# Nanobody variants against a DUF2653 family protein

The target is a DUF2653 family protein.

Target sequence: MSLTVLSMDEIINAICLHMAERKGVQATDVQVELSWEEDTGYTAEVWTQGRSQYIVESNIIEAILRYLHTEYNIRAYREDVRLELDEEITAVVHG

Starting nanobody (VHH): QLQLVESGGGLVQPGGSLRLSCEASGFTVRYYVMGWYRQAPGKQRELVAFITRVGRTEYADSVKGRFTISRDNAKNTVYLQMNSLRPEDTAIYYCAKVRPISAGVRADDDIYWGKGTPVTVSS

Predicted structure:
Amino acid sequence: MSLTVLSMDEIINAICLHMAERKGVQATDVQVELSWEEDTGYTAEVWTQGRSQYIVESNIIEAILRYLHTEYNIRAYREDVRLELDEEITAVVHG
Amino acid sequence: QLQLVESGGGLVQPGGSLRLSCEASGFTVRYYVMGWYRQAPGKQRELVAFITRVGRTEYADSVKGRFTISRDNAKNTVYLQMNSLRPEDTAIYYCAKVRPISAGVRADDDIYWGKGTPVTVSS
Repeated sequence: MSLTVLSMDEIINAICLHMAERKGVQATDVQVELSWEEDTGYTAEVWTQGRSQYIVESNIIEAILRYLHTEYNIRAYREDVRLELDEEITAVVHG
Repeated sequence: QLQLVESGGGLVQPGGSLRLSCEASGFTVRYYVMGWYRQAPGKQRELVAFITRVGRTEYADSVKGRFTISRDNAKNTVYLQMNSLRPEDTAIYYCAKVRPISAGVRADDDIYWGKGTPVTVSS
């Protein structure tokens, strides 16, 4: 049983890598703004190739799961991941 | 200098209760995920409970309903209330600070351990 915490910067890295692979661009070409709003919850605005799109919490968690696997060799499941907001958005991964 | 000091362990009969304390210095507990781990003789250290920055708590199945983790930010202290203790709860209990992982350095650097406090549950 392990407990892992991702900072906002690590979550942004996860999204960058995930979206870069899907769009066929370099991760350094991806810009991400991670946010929380009362009516939409956790979302990220992702800029690629001069356009932006919004992704929701389920997409953010998917990016985190892949990132944990590829970069840290940590296998986790969707139910293991919780996004939390204090001064910044973090992910707490229990698995 | 960063320091975690656990106290409150000891010998207790089955069915009894203990309250462990973990006083932190060198950092502020409210900014970190804090946890309690335990290690029984001949076993690997295992997570018992944790409390996040927003106050959300989680427990290992083996202690759920019997143990309660809490935090007093004014005292920079984390507690573990252990009720209905069983012989299998016998272990050294460690307070832990969990910091966010970073690329290239992960396992040993993301958890800082206290010295531990022994708990023995025996008649």

All structures and binding outcomes here are computed predictions, not laboratory measurements.

## 1. S to K at position 102

The binder's S102, in CDR3, hydrogen-bonds through its backbone to target Y72. Under the replacement with K, predicted binding is far worse than for the starting design, which remains the current lead. The variant has no reliable pose. K has the same backbone groups, so its length or charge may be the problem.

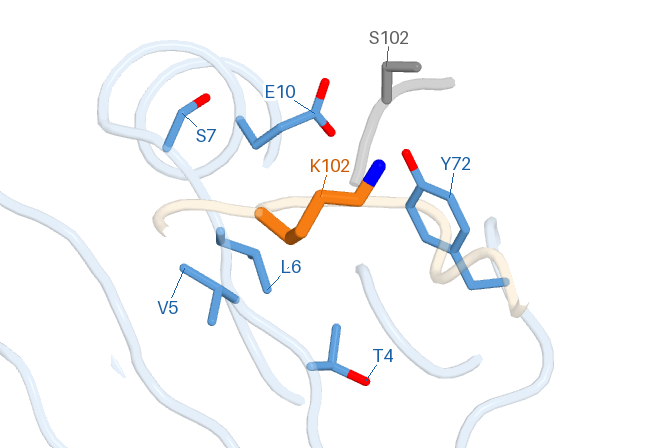
S (gray) to K (orange) at position 102, overlaid on the earlier pose, with target residues including S7, E10 and Y72 in blue. In every panel, a dashed line is a polar contact in that particular model; only those that persist from model to model count as bonds in the text.

## 2. F to L at position 50

F50 in CDR2 rests against the target's strand residues L3, V92 and H94. What L does here, basically, is reduce predicted binding sharply. No convincing complex forms in the model, perhaps because L, though hydrophobic, cannot cover this patch as a broad aromatic ring does.

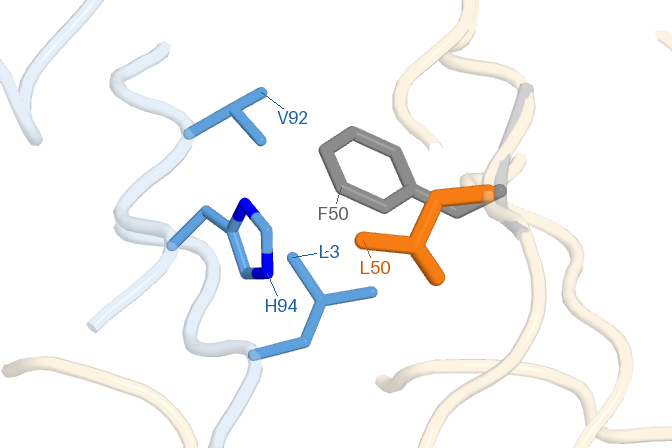
F to L at position 50, overlaid on the earlier pose, with target L3, V92 and H94.

## 3. I to P at position 101

I101 in CDR3 contacts target T4, L6 and Y72, and forms a backbone-to-backbone hydrogen bond with target V5. With the current lead as the baseline, P greatly lowers predicted affinity. The pose becomes uncertain. P lacks a backbone NH and restricts the chain, which probably suits pairing with a target strand poorly.

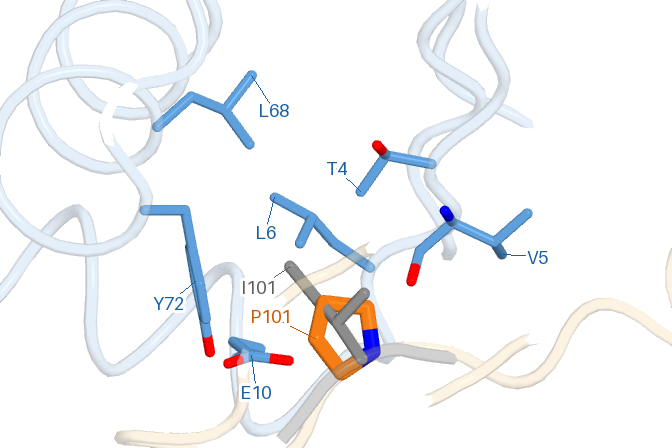
I to P at position 101, with target T4, V5, L6 and Y72.

## 4. R to L at position 106

R106 in CDR3 leans on Y72, in a target helix. If we introduce L, what we see is much looser predicted binding. There is no dependable pose to inspect, and the old contact alone does not explain so large a drop.

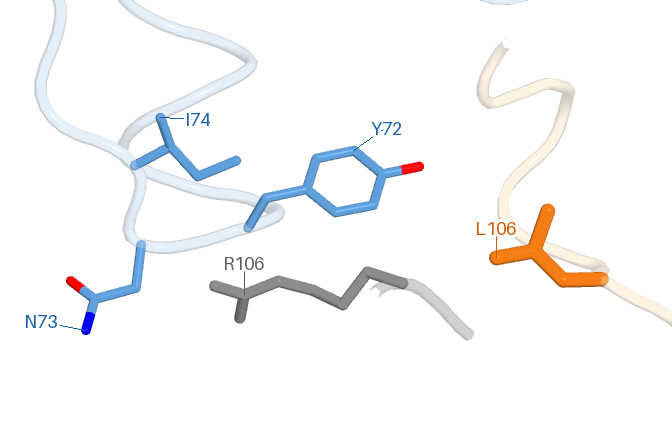
R to L at position 106, overlaid on the earlier pose, with target Y72, N73 and I74.

## 5. V to R at position 54

V54 in CDR2 sits against target E84. Introducing R into the binder here lowers its predicted affinity steeply, leaving its placement unresolved. A positive charge beside E84 looks attractive, but the binder already has R53 and R56 nearby, so crowding or repulsion may outweigh any gain.

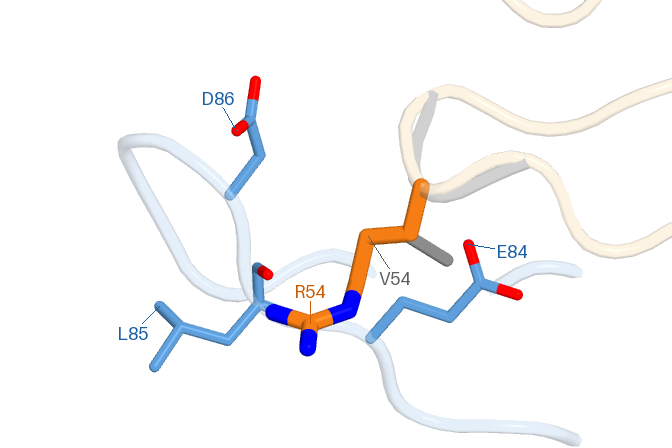
V to R at position 54, overlaid on the earlier pose, with target E84, L85 and D86.

## 6. R to L at position 53

R53 in CDR2 lies against target loop residue D86 and forms a salt bridge with it. The binder bearing L is predicted to underperform the current lead badly, and it finds no clear pose. The likely cost is the charge pair, which a hydrocarbon side chain cannot supply.

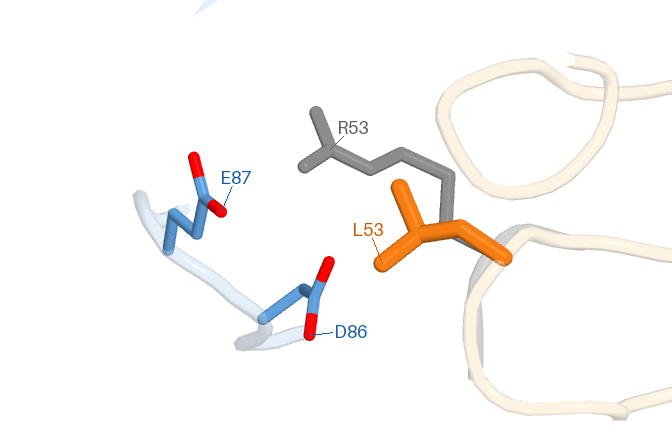
R to L at position 53, overlaid on the earlier pose, with target D86 and E87.

## 7. T to F at position 52 and R to K at position 106

T52 in CDR2 hydrogen-bonds to target E84 and nestles against it and V92, while R106 in CDR3 contacts target Y72. Under these replacements, modelled binding is far worse, with no trustworthy pose. K keeps its position positive, whereas F adds bulk and removes a hydroxyl. That makes F a plausible suspect, but the effects cannot be separated.

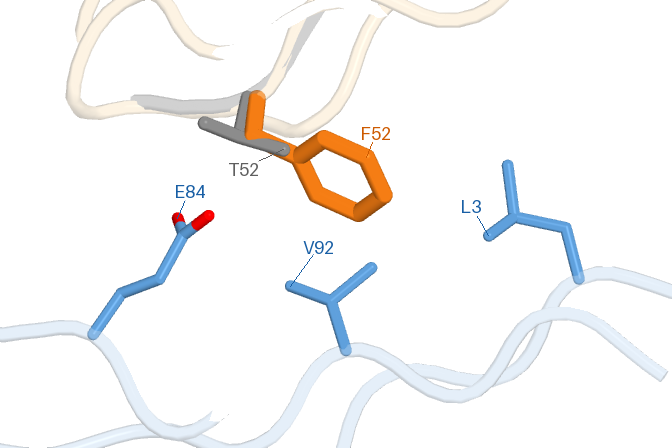
T to F at position 52, overlaid on the earlier pose, with target L3, E84 and V92.

## 8. R to L at position 30 and T to V at position 52

R30 in CDR1 forms a salt bridge with target D86, and T52 in CDR2 hydrogen-bonds to target E84. What this pair of replacements does is cut predicted binding heavily. No settled complex emerges. V preserves the shape of T without its hydroxyl, and L has no charge, so either could deprive the target's acidic patch of a partner.

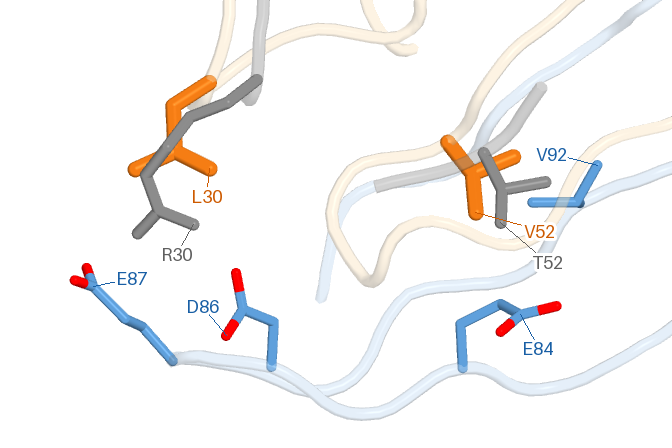
T to V at position 52 and R to L at position 30, with target E84, D86, E87 and V92.

## 9. D to Y at position 110

D110 in CDR3 only grazes target L3. With the current lead as the baseline, Y raises predicted affinity, and this variant becomes the lead. Y110 makes no consistent target contact, although the binder's R53 gains a hydrogen bond to the backbone of target D86. The benefit may be indirect, perhaps through the way CDR3 folds.

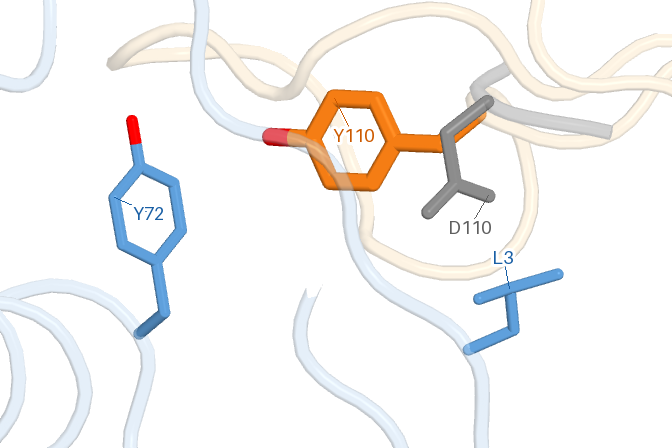
D to Y at position 110, with target L3 and Y72.

## 10. V to I at position 33 and F to I at position 50

V33 in CDR1 touches target V5, and F50 in CDR2 covers target L3, V92 and H94. If we introduce I at both positions, we see far looser predicted binding and no credible pose. Losing the ring may hurt, as in step 2, but the extra bulk at position 33 could also contribute.

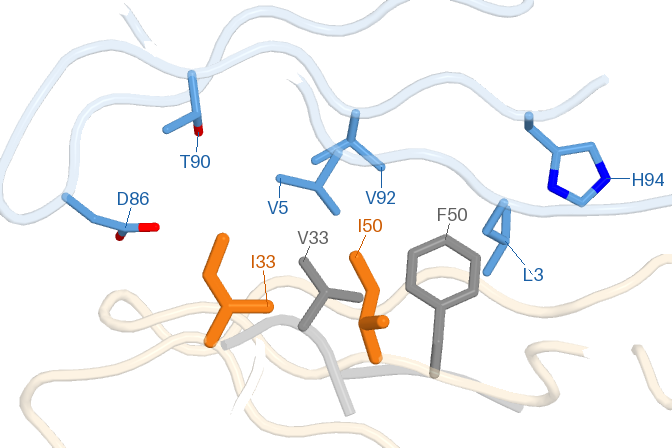
F to I at position 50 and V to I at position 33, with target L3, V5, V92 and H94.

## 11. V to Y at position 98 and I to L at position 101

In CDR3, V98 contacts target V5, while I101 pairs with that residue's backbone and touches target T4, L6 and Y72. Introducing both replacements greatly lowers the binder's predicted affinity. Its position on the target is uncertain. Y may be too large, or the different branching of L may fit poorly.

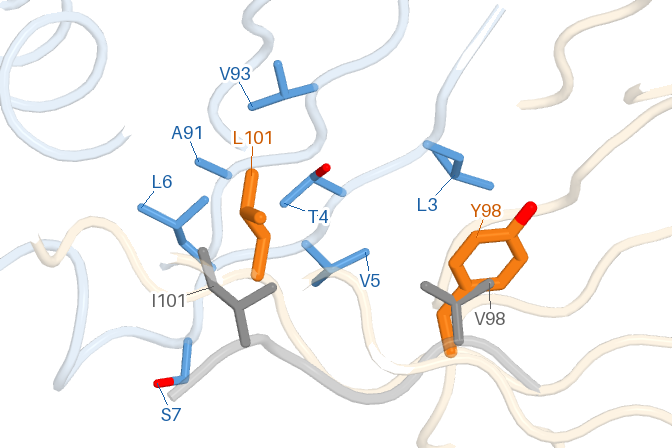
I to L at position 101 and V to Y at position 98, overlaid on the earlier pose, with target L3 through S7.

## 12. Y to N at position 31 and P to Y at position 100

Y31 in CDR1 just brushes target E87, and P100 in CDR3 fits against target V5 and S7. The binder bearing both replacements falls far short of the current lead in predicted binding, with no well-defined pose. Exchanging compact, rigid P for a large aromatic could disturb CDR3, though this step does not isolate it.

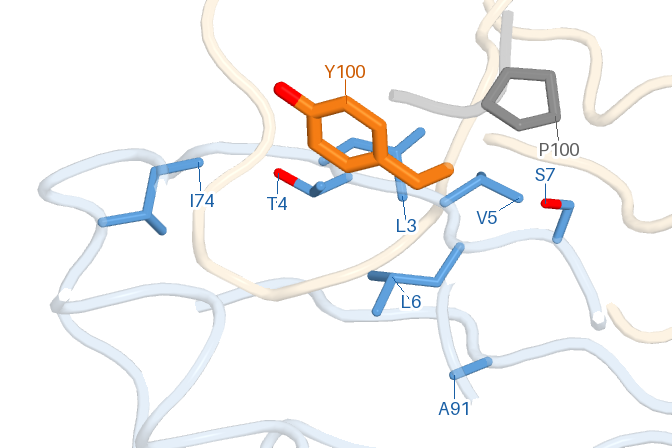
P to Y at position 100, overlaid on the earlier pose, with target residues including V5, L6 and S7.

## 13. Y to F at position 31 and A to P at position 103

Y31 in CDR1 has only marginal contact with target E87, and the backbone of A103 in CDR3 hydrogen-bonds to target Y72. Under these replacements, predicted binding is about the same, and neither is kept. F31 still skims E87, while P103 contacts target E10 and lacks the bond to Y72. The gain and loss may roughly cancel.

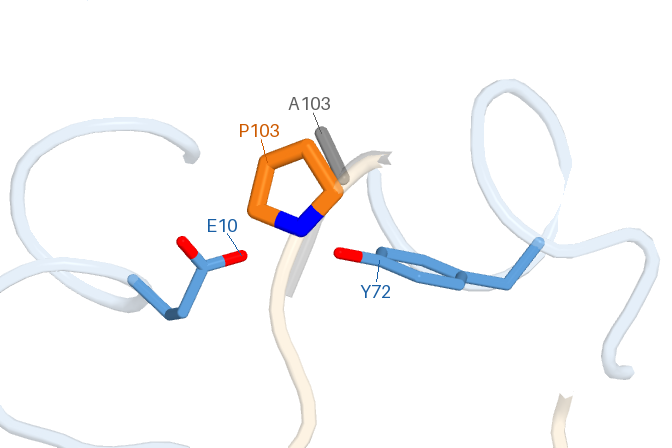
A to P at position 103, with target E10 and Y72.

## 14. Y to S at position 31 and R to P at position 106

In the current lead, Y31 in CDR1 hardly reaches target E87, and R106 in CDR3 no longer has a persistent target contact. What the pair does, basically, is boost predicted binding, so both are carried forward with Y110.

Neither new residue engages the target steadily, and the binder's R53 loses its hydrogen bond to the backbone of target D86, so contacts do not explain the gain. P might favor a useful loop shape that L in step 4 does not, but the surrounding sequence differs and S31 may be responsible.

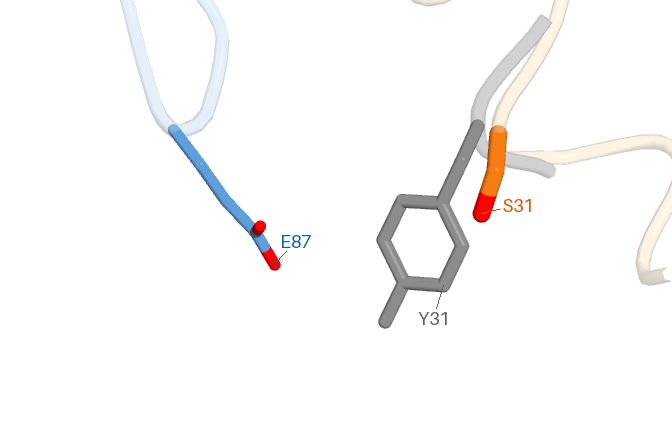
Y to S at position 31, with target E87.

## 15. R to Y at position 30 and I to Y at position 101

R30 in CDR1 pairs with the charge of target D86. I101 in CDR3 touches target T4, L6 and Y72 and bonds to the V5 backbone. Relative to the current lead, these replacements lower predicted affinity by a wide margin.

Y101 keeps those contacts and adds a backbone hydrogen bond to target S7. However, Y30 loses the salt bridge, and the binder's A103 loses its bond to target Y72. These losses may outweigh the addition, though neither replacement can be blamed alone.

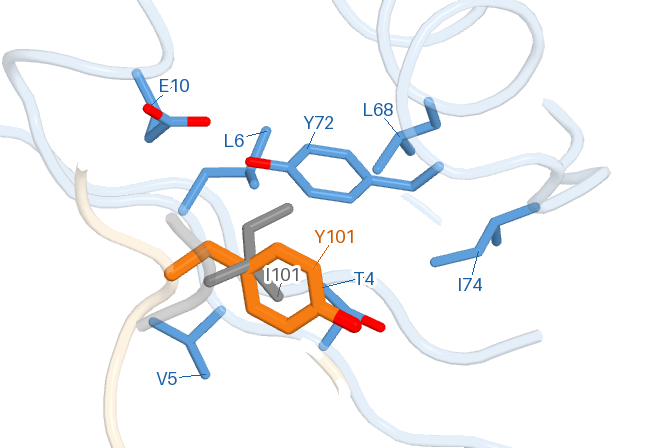
I to Y at position 101, with target T4, V5, L6 and Y72.

## 16. P to Q at position 100

P100 in CDR3 lies against target V5 and S7. If we introduce Q, we see much looser modelled binding. Yet Q100 retains those contacts, and the binder's A103 gains a backbone hydrogen bond to target E10. Since contacts do not account for the drop, the backbone restraint of P may be what matters, which would also fit step 12.

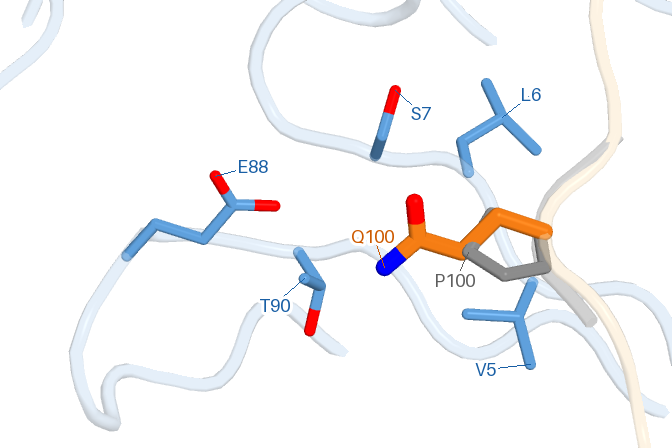
P to Q at position 100, with target residues including V5, L6 and S7.

## 17. R to D at position 99

R99 in CDR3 makes only glancing contact with target V5. Introducing D into the binder raises its predicted affinity, and the replacement is kept. D99 is just as peripheral, so the charge reversal may act through loop conformation or overall electrostatics.

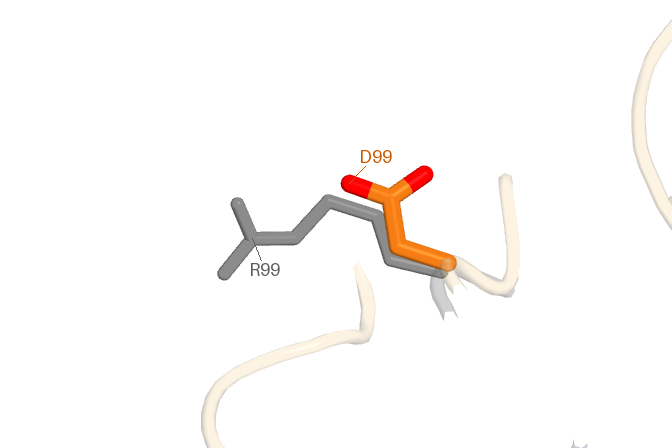
R to D at position 99, with no target residue near enough to draw.

## The best design and what the predictions favor

The best design comes from step 17. It combines Y to S at position 31, R to D at position 99, R to P at position 106 and D to Y at position 110. It is predicted to bind far better than the start, with a confidently modelled interface.

Final sequence: QLQLVESGGGLVQPGGSLRLSCEASGFTVRSYVMGWYRQAPGKQRELVAFITRVGRTEYADSVKGRFTISRDNAKNTVYLQMNSLRPEDTAIYYCAKVDPISAGVPADDYIYWGKGTPVTVSS

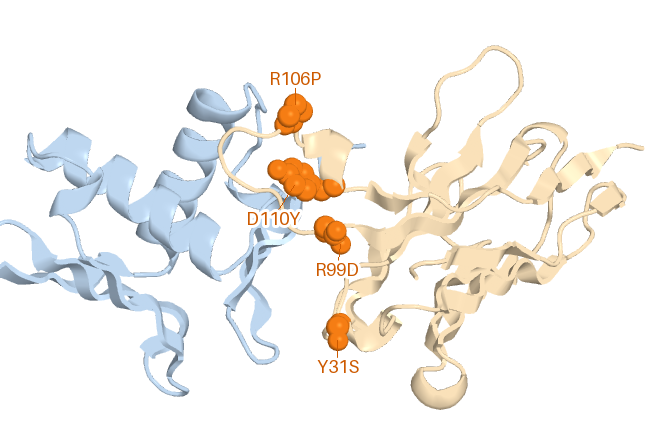
The final complex, with the target pale blue, the binder pale orange and side chains that differ from the start as orange spheres.

Along the target's N-terminal strand, the predictions favor closely fitting hydrophobic residues. The binder's I101 pairs with the backbone of target V5 and contacts T4, L6 and Y72, with rigid P100 beside it in CDR3. The binder's V33 meets target V5, V98 meets target L3, and framework L47 covers target M1 and L3. An aromatic F50 is preferred over target L3, V92 and H94, with the binder's E58 also touching H94.

At the target's acidic patch, the predictions favor polar and positive partners. The binder's T52 offers a hydroxyl to target E84, and R56 offers a charge, despite lying near target R82. The binder's R30 and R53 form salt bridges with target D86, and R53 now also reaches target E87.

The predictions argue against shrinking F50, neutralizing R53, replacing P100, putting P at position 101, or adding long positive side chains at positions 54 and 102. They favor preserving the contact core and varying the loop positions around it, where every retained replacement has little or no direct contact with the target.